Target: NmrA-like domain-containing protein, MIQKNVYAVVGASGQTGSVVARTLLAGGHAVRVVLRQESTVESWRDLGADIALADVGDVAAITEAFQGCAGAYLLNPPAYQDADLFARAHHAHAAMVAAVRSAKVHRIVALSSVGGQHAQGTGNIQTTYDFEQQLKALDGEFDVAVLRAANFMENWMWFVAPVKAHGVLPSLFQPASMAFPSVSVLDIGRTAASLLTDGVPGRRVVELHGPADSSPVDAAQVLAALLGRPVEVSEPARDTWADSFVANGFSARSSQAFCEMFDGFNSGHIAFEGTHETRRGTVGLSDALAASLPSLASSGNTDKRH
Starting binder: MILFILFFIFQTLDADELAEIKNLEDLLDYLEEQFGIDPDDLSEEDREFLEDFLDDFRAYYDNIFRR

Predicted complex (target, then binder):
């Protein structure tokens, strides 16, 4: 009887982790989903996954979650209300590296970001730089793939309410006509699953693009087609950003980090290095947004003839 | 403005948390507890936007879990 490798998936309740876990399960692999809460346990069991309850900052719990696993998908969940997101991320990264070493999980795919090579000038993305540096402790003994993903195409769906209400898509990506690296969470999760299972040894950096870069104007055009109405991009003035984040519950440190991140994108500082393995997803912006918002696509493109 | 910032807040909302948010009142409790947003500062229009957003976000996660 052939023993299946067990793959741990951190963040299985989140956007990319759910795709990793389902892709591995569909490929016939054994999967252990690492969850913070019990709310989706039965759903994952119905899909055939094993369950571990652990917070990534809890070394003992995450080490136990990794026991007997041949590989793991790692990420640090965001916590933008935290007073110091960088210190929190650093702690979680250290805990996951310690857990991987202690449980002898020899194959790792870690979610990083476009711009993750930069120590400074990238705001929130500096947490992915920290992760990449800490993962170097595994060099020589472990197979580690650093997956630098472009911006998630699906992040545009979170603006649907102002688009529906006012026909306006606000964007901190500016100018609105400038295209930025973009990729679907479907392609991120499928790529991570491939990297976990492809048997390629050693340290890797993989730069994952979508099929094309996209701009805020491109996103507005896709939403306009899906909604059947005009959509314009608005560009909130730079000097309003920080106060808006703080007024809505972001810590001062996180507010500053996000402002710096968008400055880095808008100046071109946050970009792919272009010197590493490059992969391209196949999911385009129109398909990603239509798939993300099926009720919206049904309302705009499909008449429910009764 | 509240609608713009919800973009960033919902980057932290995952399927486990979404399963706990069954209606507008649960969403308002979540926003107050996690982000300090006072429900009494929200207009009726803001609340309608939040209900629509919750329905769209739930559909998004339902699609991801099915694909």
């Amino acid at each position: 009887m052939i023993q299946k490798n067990v793959y741990a998936v951190v963040g299985a309740s989140g956007q990319t982790g759910s795709v990793v876990a389902r892709t591995l399960l569909a490929g016939g692999h054994a999967v252990r989903v690492v969850l913070r809460q019990e709310s989706t346990v039965e759903s994952w069991r119905d899909l055939g996954a094993d369950i571990a309850l652990a917070d990534v900052g809890d070394v003992a719990a995450i080490t136990e979650a990794f026991q007997g696993c041949a590989g793991a998908y790692l990420l640090n969940p965001p916590a933008y209300q935290d007073a110091d997101l960088f210190a929190r991320a650093h702690h979680a990264h250290a805990a996951m590296v310690a857990a991987v070493r202690s449980a002898k999980v020899h194959r790792i795919v870690a979610l990083s970001s476009v711009g993750g090579q930069h120590a400074q000038g990238t705001g929130n993305i500096q947490t992915t730089y920290d992760f990449e540096q800490q993962l170097k402790a595994l060099d020589g003994e472990f197979d580690v793939a650093v997956l630098r993903a472009a911006n998630f195409m699906e992040n545009w769906m979170w603006f649907v309410a102002p688009v529906k209400a006012h026909g306006v898509l606000p964007s901190l990506f500016q100018p609105a006509s400038m295209a930025f690296p973009s990729v679907s969470v479907l392609d991120i999760g499928r790529t991570a699953a491939s990297l976990l299972t492809d048997g390629v040894p050693g340290r890797r950096v993989v730069e994952l693009h979508g099929p094309a870069d996209s701009s805020p104007v491109d996103a507005a055009q896709v939403l306009a087609a899906l909604l059947g109405r005009p959509v314009e991009v608005s560009e909130p003035a730079r000097d309003t950003w920080a106060d808006s984040f703080v007024a809505n519950g972001f810590s001062a440190r996180s507010s500053q980090a996000f402002c710096e991140m968008f400055d880095g994108f808008n100046s071109g500082h946050i970009a792919f290095e272009g010197t590493h393995e490059t992969r391209r997803g196949t999911v385009g912006l129109s398909d990603a947004l239509a798939a993300s918002l099926p009720s919206l696509a049904s309302s705009g493109n499909t008449d429910k003839r009764h | 403005m509240i609608l713009f910032i919800l973009f960033f807040i919902f980057q932290t909302l995952d399927a486990d948390e979404l399963a706990e948010i069954k209606n507008l009142e649960d969403l308002l409790d979540y926003l107050e507890e996690q982000f300090g947003i006072d429900p009494d500062d929200l207009s009726e229009e803001d609340r309608e936007f939040l209900e629509d957003f919750l329905d769209d976000f739930r559909a998004y996660y339902d699609n991801i879990f099915r694909r």

Both the structures and the binding changes described here come from a computational model that judges predicted interfaces; nothing has been measured.

Problem: Take the starting design as the running best. Does the binder bind the target better with D to V at position 56 and I to L at position 64, both on helix 4?

Solution: Yes, predicted better, and the double mutant becomes the running best. D56 forms a salt bridge with target K164; V56 instead packs against target M157, V160 and L296. I64 makes only slight contact with the target, while L64 packs on Q15 and V19. A nonpolar side chain probably suits the greasy surroundings of position 56, but the two substitutions are not separated, so neither earns the credit alone.

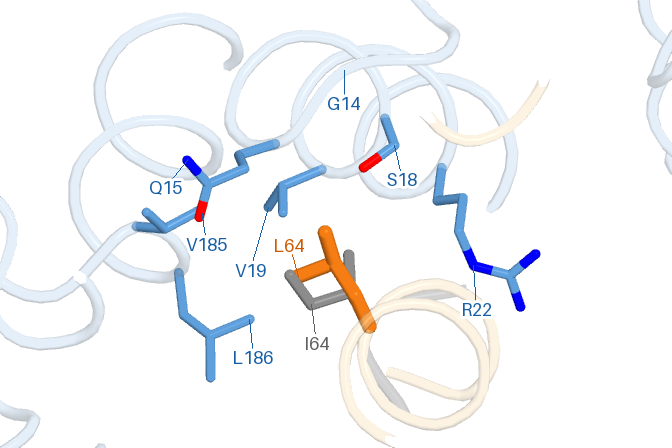
I to L at position 64, with the old side chain gray, the new one orange and target residues including Q15, S18 and V19 blue. Each close-up shows one of several predicted models, with close polar atoms joined by dashes; only those that persist from model to model count as bonds in the text.

Problem: How would binding to the target shift if the running best took on A to L at position 15, at the start of helix 2?

Solution: It would likely weaken, and by a large margin in the prediction, so the substitution is dropped. A15 lies against target S13, and the two share a hydrogen bond between their backbones. The model cannot place the L15 mutant reliably, so there are no new contacts to read. A plausible inference is that the larger side chain is hard to fit so close to the target.

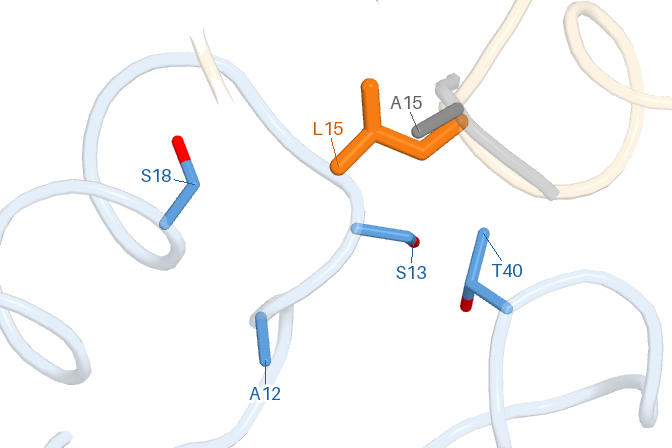
A to L at position 15, with target residues A12, S13, S18 and T40 drawn.

Problem: Does F to W at position 10, on helix 1, confer improved recognition of the target?

Solution: Yes, recognition is predicted to improve, and the mutant becomes the running best. F10 packs on target W158 alone. W10 keeps that contact, adds packing on E154, N155 and M157, and forms a hydrogen bond to N155. The likely reason is that tryptophan is larger than phenylalanine yet still aromatic, and its ring carries an N–H group that can hydrogen-bond.

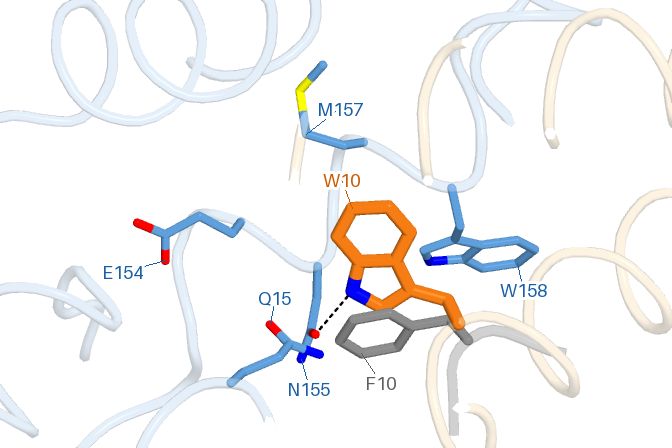
F to W at position 10, with target residues Q15, E154, N155, M157 and W158 drawn.

Problem: Does the binder bind the target better with D to Q at position 14, in the loop before helix 2, and F to L at position 53, on helix 4?

Solution: No, much worse by prediction, and the running best stands. D14 hydrogen-bonds to target S13, packs on it, and forms a salt bridge with target R36. F53 packs on target W158. The mutant has no trustworthy modelled pose, so the fate of these contacts is unknown. Q14 has no charge to offer R36, which may contribute, but the loss cannot be divided between the two substitutions.

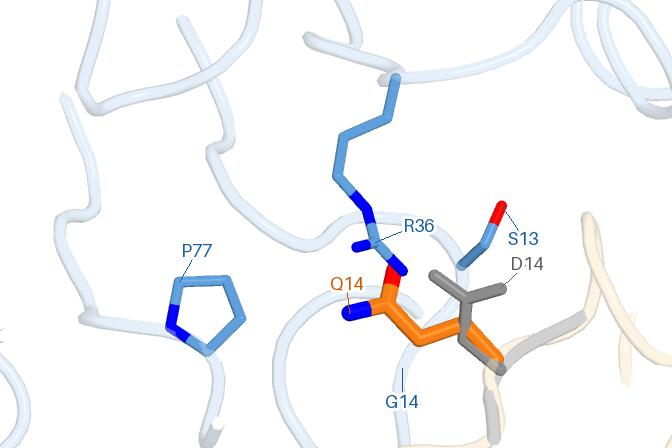
D to Q at position 14, with target residues S13, G14, R36 and P77 drawn.

Problem: How would binding to the target shift if the running best took on F to M at position 7, on helix 1?

Solution: It would probably strengthen, and this mutant is carried forward. F7 packs on target W158, F245, F250 and F258. M7 keeps W158, F245 and F258, and exchanges F250 for F262. Methionine is nonpolar and more flexible than phenylalanine, so it may settle more easily among these aromatic rings.

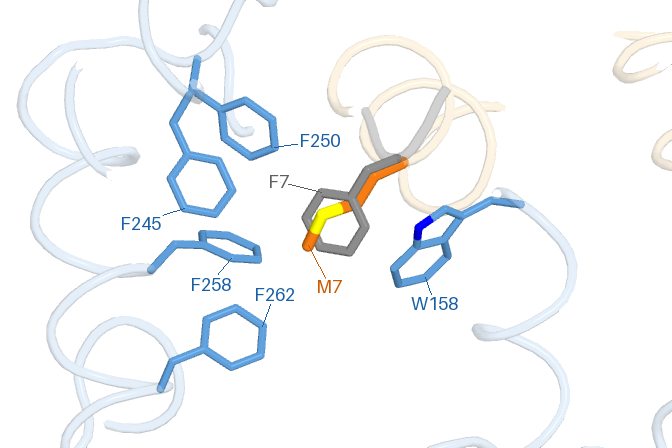
F to M at position 7, with target residues W158, F245, F250, F258 and F262 drawn.

Problem: Does the pair F to E at position 4, on helix 1, and Y to L at position 61, on helix 4, confer improved recognition of the target?

Solution: No, recognition is predicted to worsen greatly, and both substitutions are set aside. F4 packs on target L172, S244, F245 and N248; Y61 packs on target G14 and Q15. The model gives no dependable placement for the mutant. A charged E4 would probably be costly beside L172 and F245, but the separate effect of Y61L is not known.

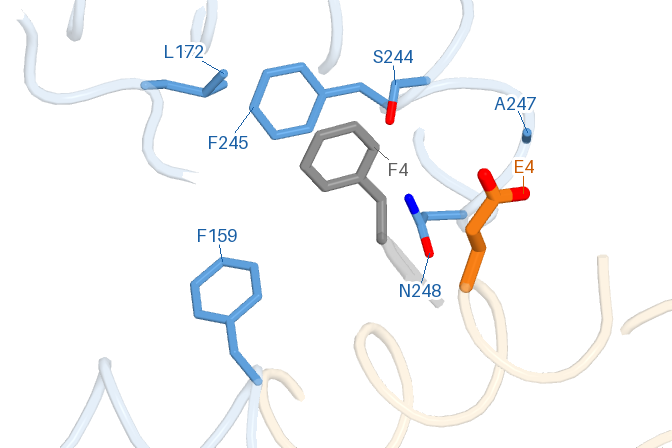
F to E at position 4, with target residues F159, L172, S244, F245, A247 and N248 drawn.

Problem: Does the binder bind the target better with E to R at position 17, on helix 2?

Solution: No, far worse in the prediction, so E17 stays. E17 forms a salt bridge with target R36. R17 loses it and has only a slight contact with target Q37. The likely explanation is charge: an attractive pair is replaced by two positive side chains in the same neighbourhood.

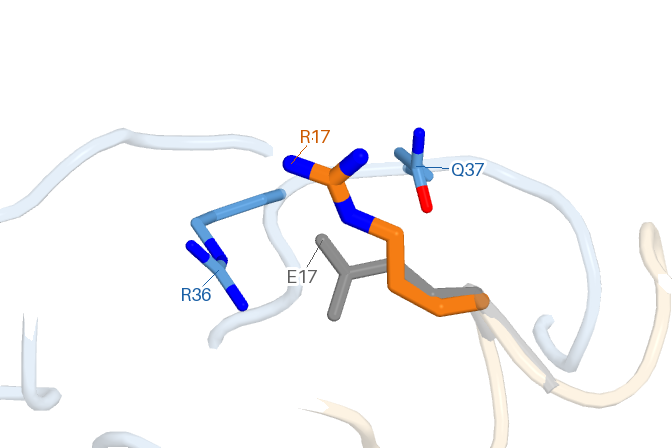
E to R at position 17, with target residues R36 and Q37 drawn.

Problem: How would binding to the target shift if the running best took on F to G at position 8, on helix 1?

Solution: It would probably not shift, and the running best is unchanged. F8 packs on target Y80, Q81, G249 and F250, whereas G8 keeps only a slight contact with F250. Losing so much packing would ordinarily be expected to hurt, and the contacts do not explain why the prediction stays level.

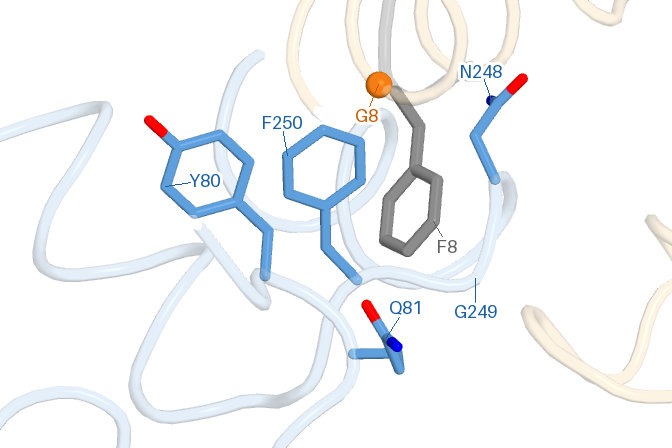
F to G at position 8, with target residues Y80, Q81, N248, G249 and F250 drawn.

Problem: Does E to Q at position 20, on helix 2, confer improved recognition of the target?

Solution: No; predicted recognition is essentially unaffected, and E20 remains. E20 hydrogen-bonds to target S39, while Q20 hydrogen-bonds to target Q37 instead. One polar contact replaces another, which may be why little changes.

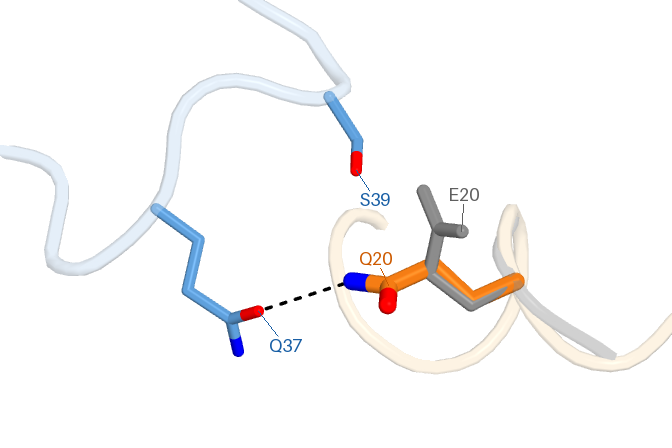
E to Q at position 20, with target residues Q37 and S39 drawn.

Problem: Does the binder bind the target better with D to E at position 52 and Y to K at position 60, both on helix 4?

Solution: No, far worse by prediction, and neither is kept. E52 retains D52's packing on target A161 and adds a salt bridge with K164. K60 retains Y60's hydrogen bond to target Q15 but loses the packing on Q15 and E154. The missing aromatic ring is a plausible cause, though the two substitutions were not tested apart.

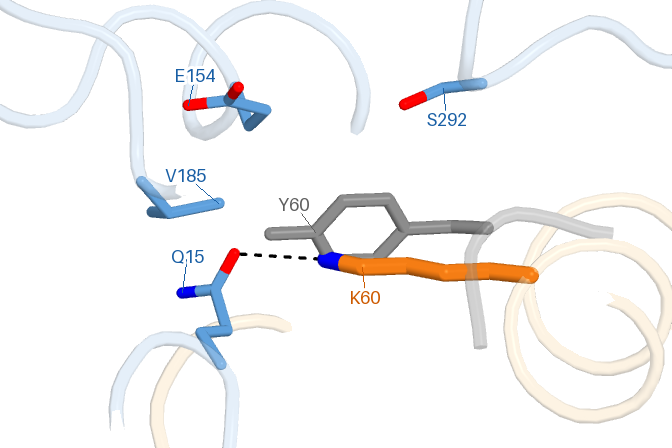
Y to K at position 60, with target residues Q15, E154, V185 and S292 drawn.

Problem: How would binding to the target shift if the running best took on I to L at position 5, on helix 1?

Solution: It would probably strengthen, and the mutant becomes the running best. Both I5 and L5 pack on target N248, but the backbone hydrogen bond from position 5 to N248 is lost. Elsewhere, L6 gains packing on target P162 and E17 gains a hydrogen bond to Q37, while other contacts disappear. This mixture does not clearly explain the gain.

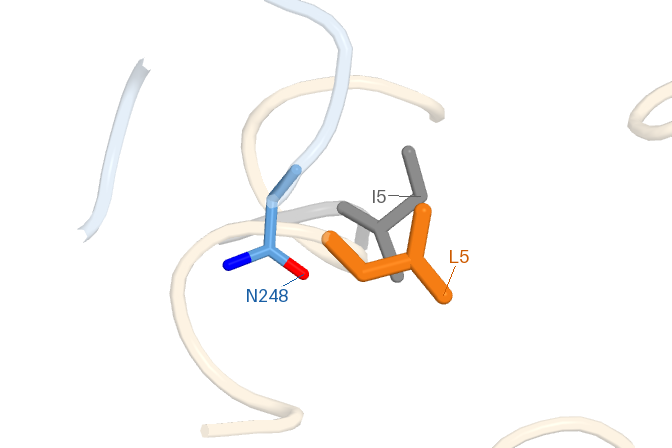
I to L at position 5, with target residue N248 drawn.

Problem: Does the pair A to E at position 15, on helix 2, and A to E at position 59, on helix 4, confer improved recognition of the target?

Solution: No, recognition is predicted to worsen, and the running best stands. E15 keeps the backbone hydrogen bond and packing with target S13 and adds packing on T40. E59 gains packing on L293 and S295 and hydrogen bonds to S295, where A59 has almost no contact. These local gains do not explain the decline, and the pair leaves its source open.

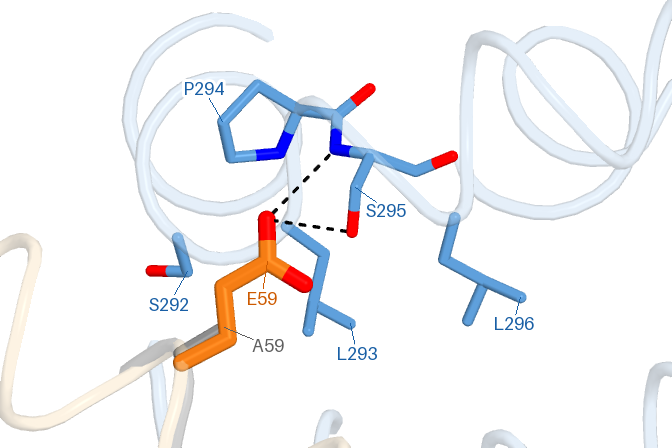
A to E at position 59, with target residues S292, L293, P294, S295 and L296 drawn.

Problem: Does the binder bind the target better with D to Y at position 14, in the loop before helix 2?

Solution: No, far worse in the prediction, so D14 is retained. D14 hydrogen-bonds to target S13 and packs on S13 and G14. Y14 gives up those contacts and packs on target G11, R36 and P77. Losing a negative charge close to positively charged R36 is a likely part of the cost.

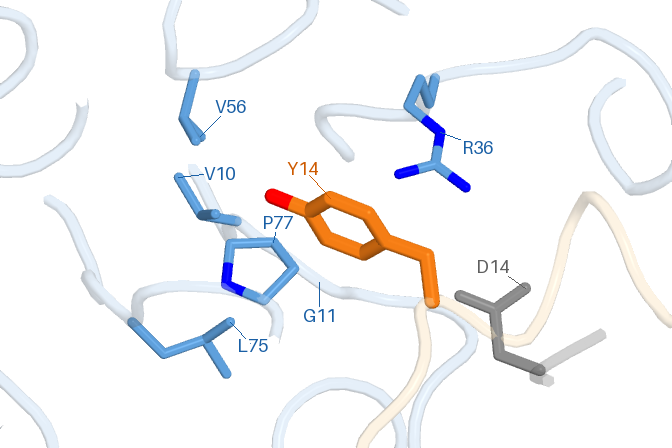
D to Y at position 14, the old binder laid onto the new pose, with target residues including G11, R36 and P77 drawn.

Problem: How would binding to the target shift if the running best took on F to G at position 8, on helix 1, and E to N at position 51, on helix 4?

Solution: It would likely weaken, and the pair is rejected. F8 packs on target Q81, N248, G249 and F250; G8 again has only slight contact with F250. Position 51 has no steady target contact before or after. Lost packing at position 8 may matter, but F8G alone was predicted neutral in an earlier running best, so the cause stays unsettled.

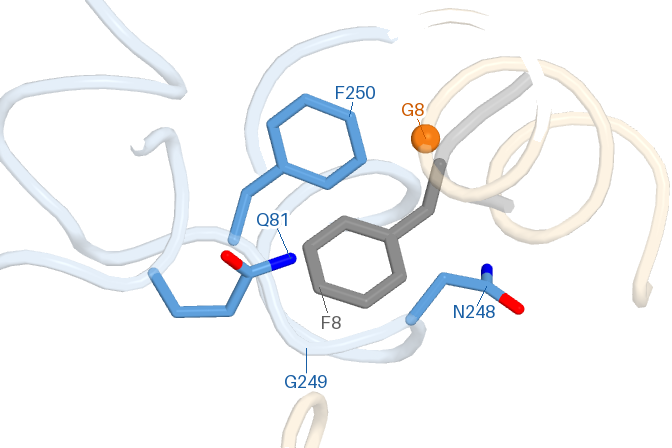
F to G at position 8, with target residues Q81, N248, G249 and F250 drawn.

The overall best is therefore the I5L mutant, which also carries D56V, I64L, F10W and F7M. Its binding is predicted to be far stronger than the starting design's.

Final binder: MILFLLMFIWQTLDADELAEIKNLEDLLDYLEEQFGIDPDDLSEEDREFLEDFLDVFRAYYDNLFRR

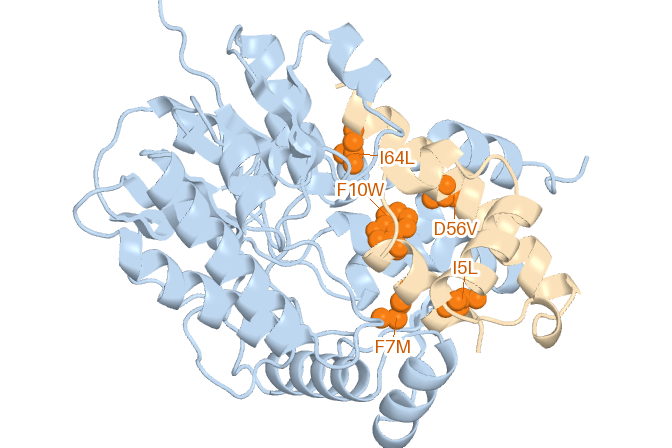
The whole final complex, target pale blue and binder pale orange, with the side chains that differ from the start as orange spheres.

What does this target want from a binder? The predictions favor a nonpolar helix 1: L5, M7 and W10 each improve on what they replace, with M7 and W10 set among target W158 and its neighbours. F4 also packs in a largely nonpolar site, where a charge looks risky, though that evidence comes from a pair. On helix 4, V56 and L64 are favored together, and Y60 is best kept aromatic, with the same caution.

Near target S13 and R36, the predictions favor acidic side chains at D14 and E17. Avoid a positive charge at 17 and uncharged replacements at 14. Keep position 15 small: leucine there is predicted to be very harmful, and glutamate fares poorly as part of a pair. Position 20 appears to accept either E or Q. Position 8 is less certain, so keeping F8 is the cautious choice.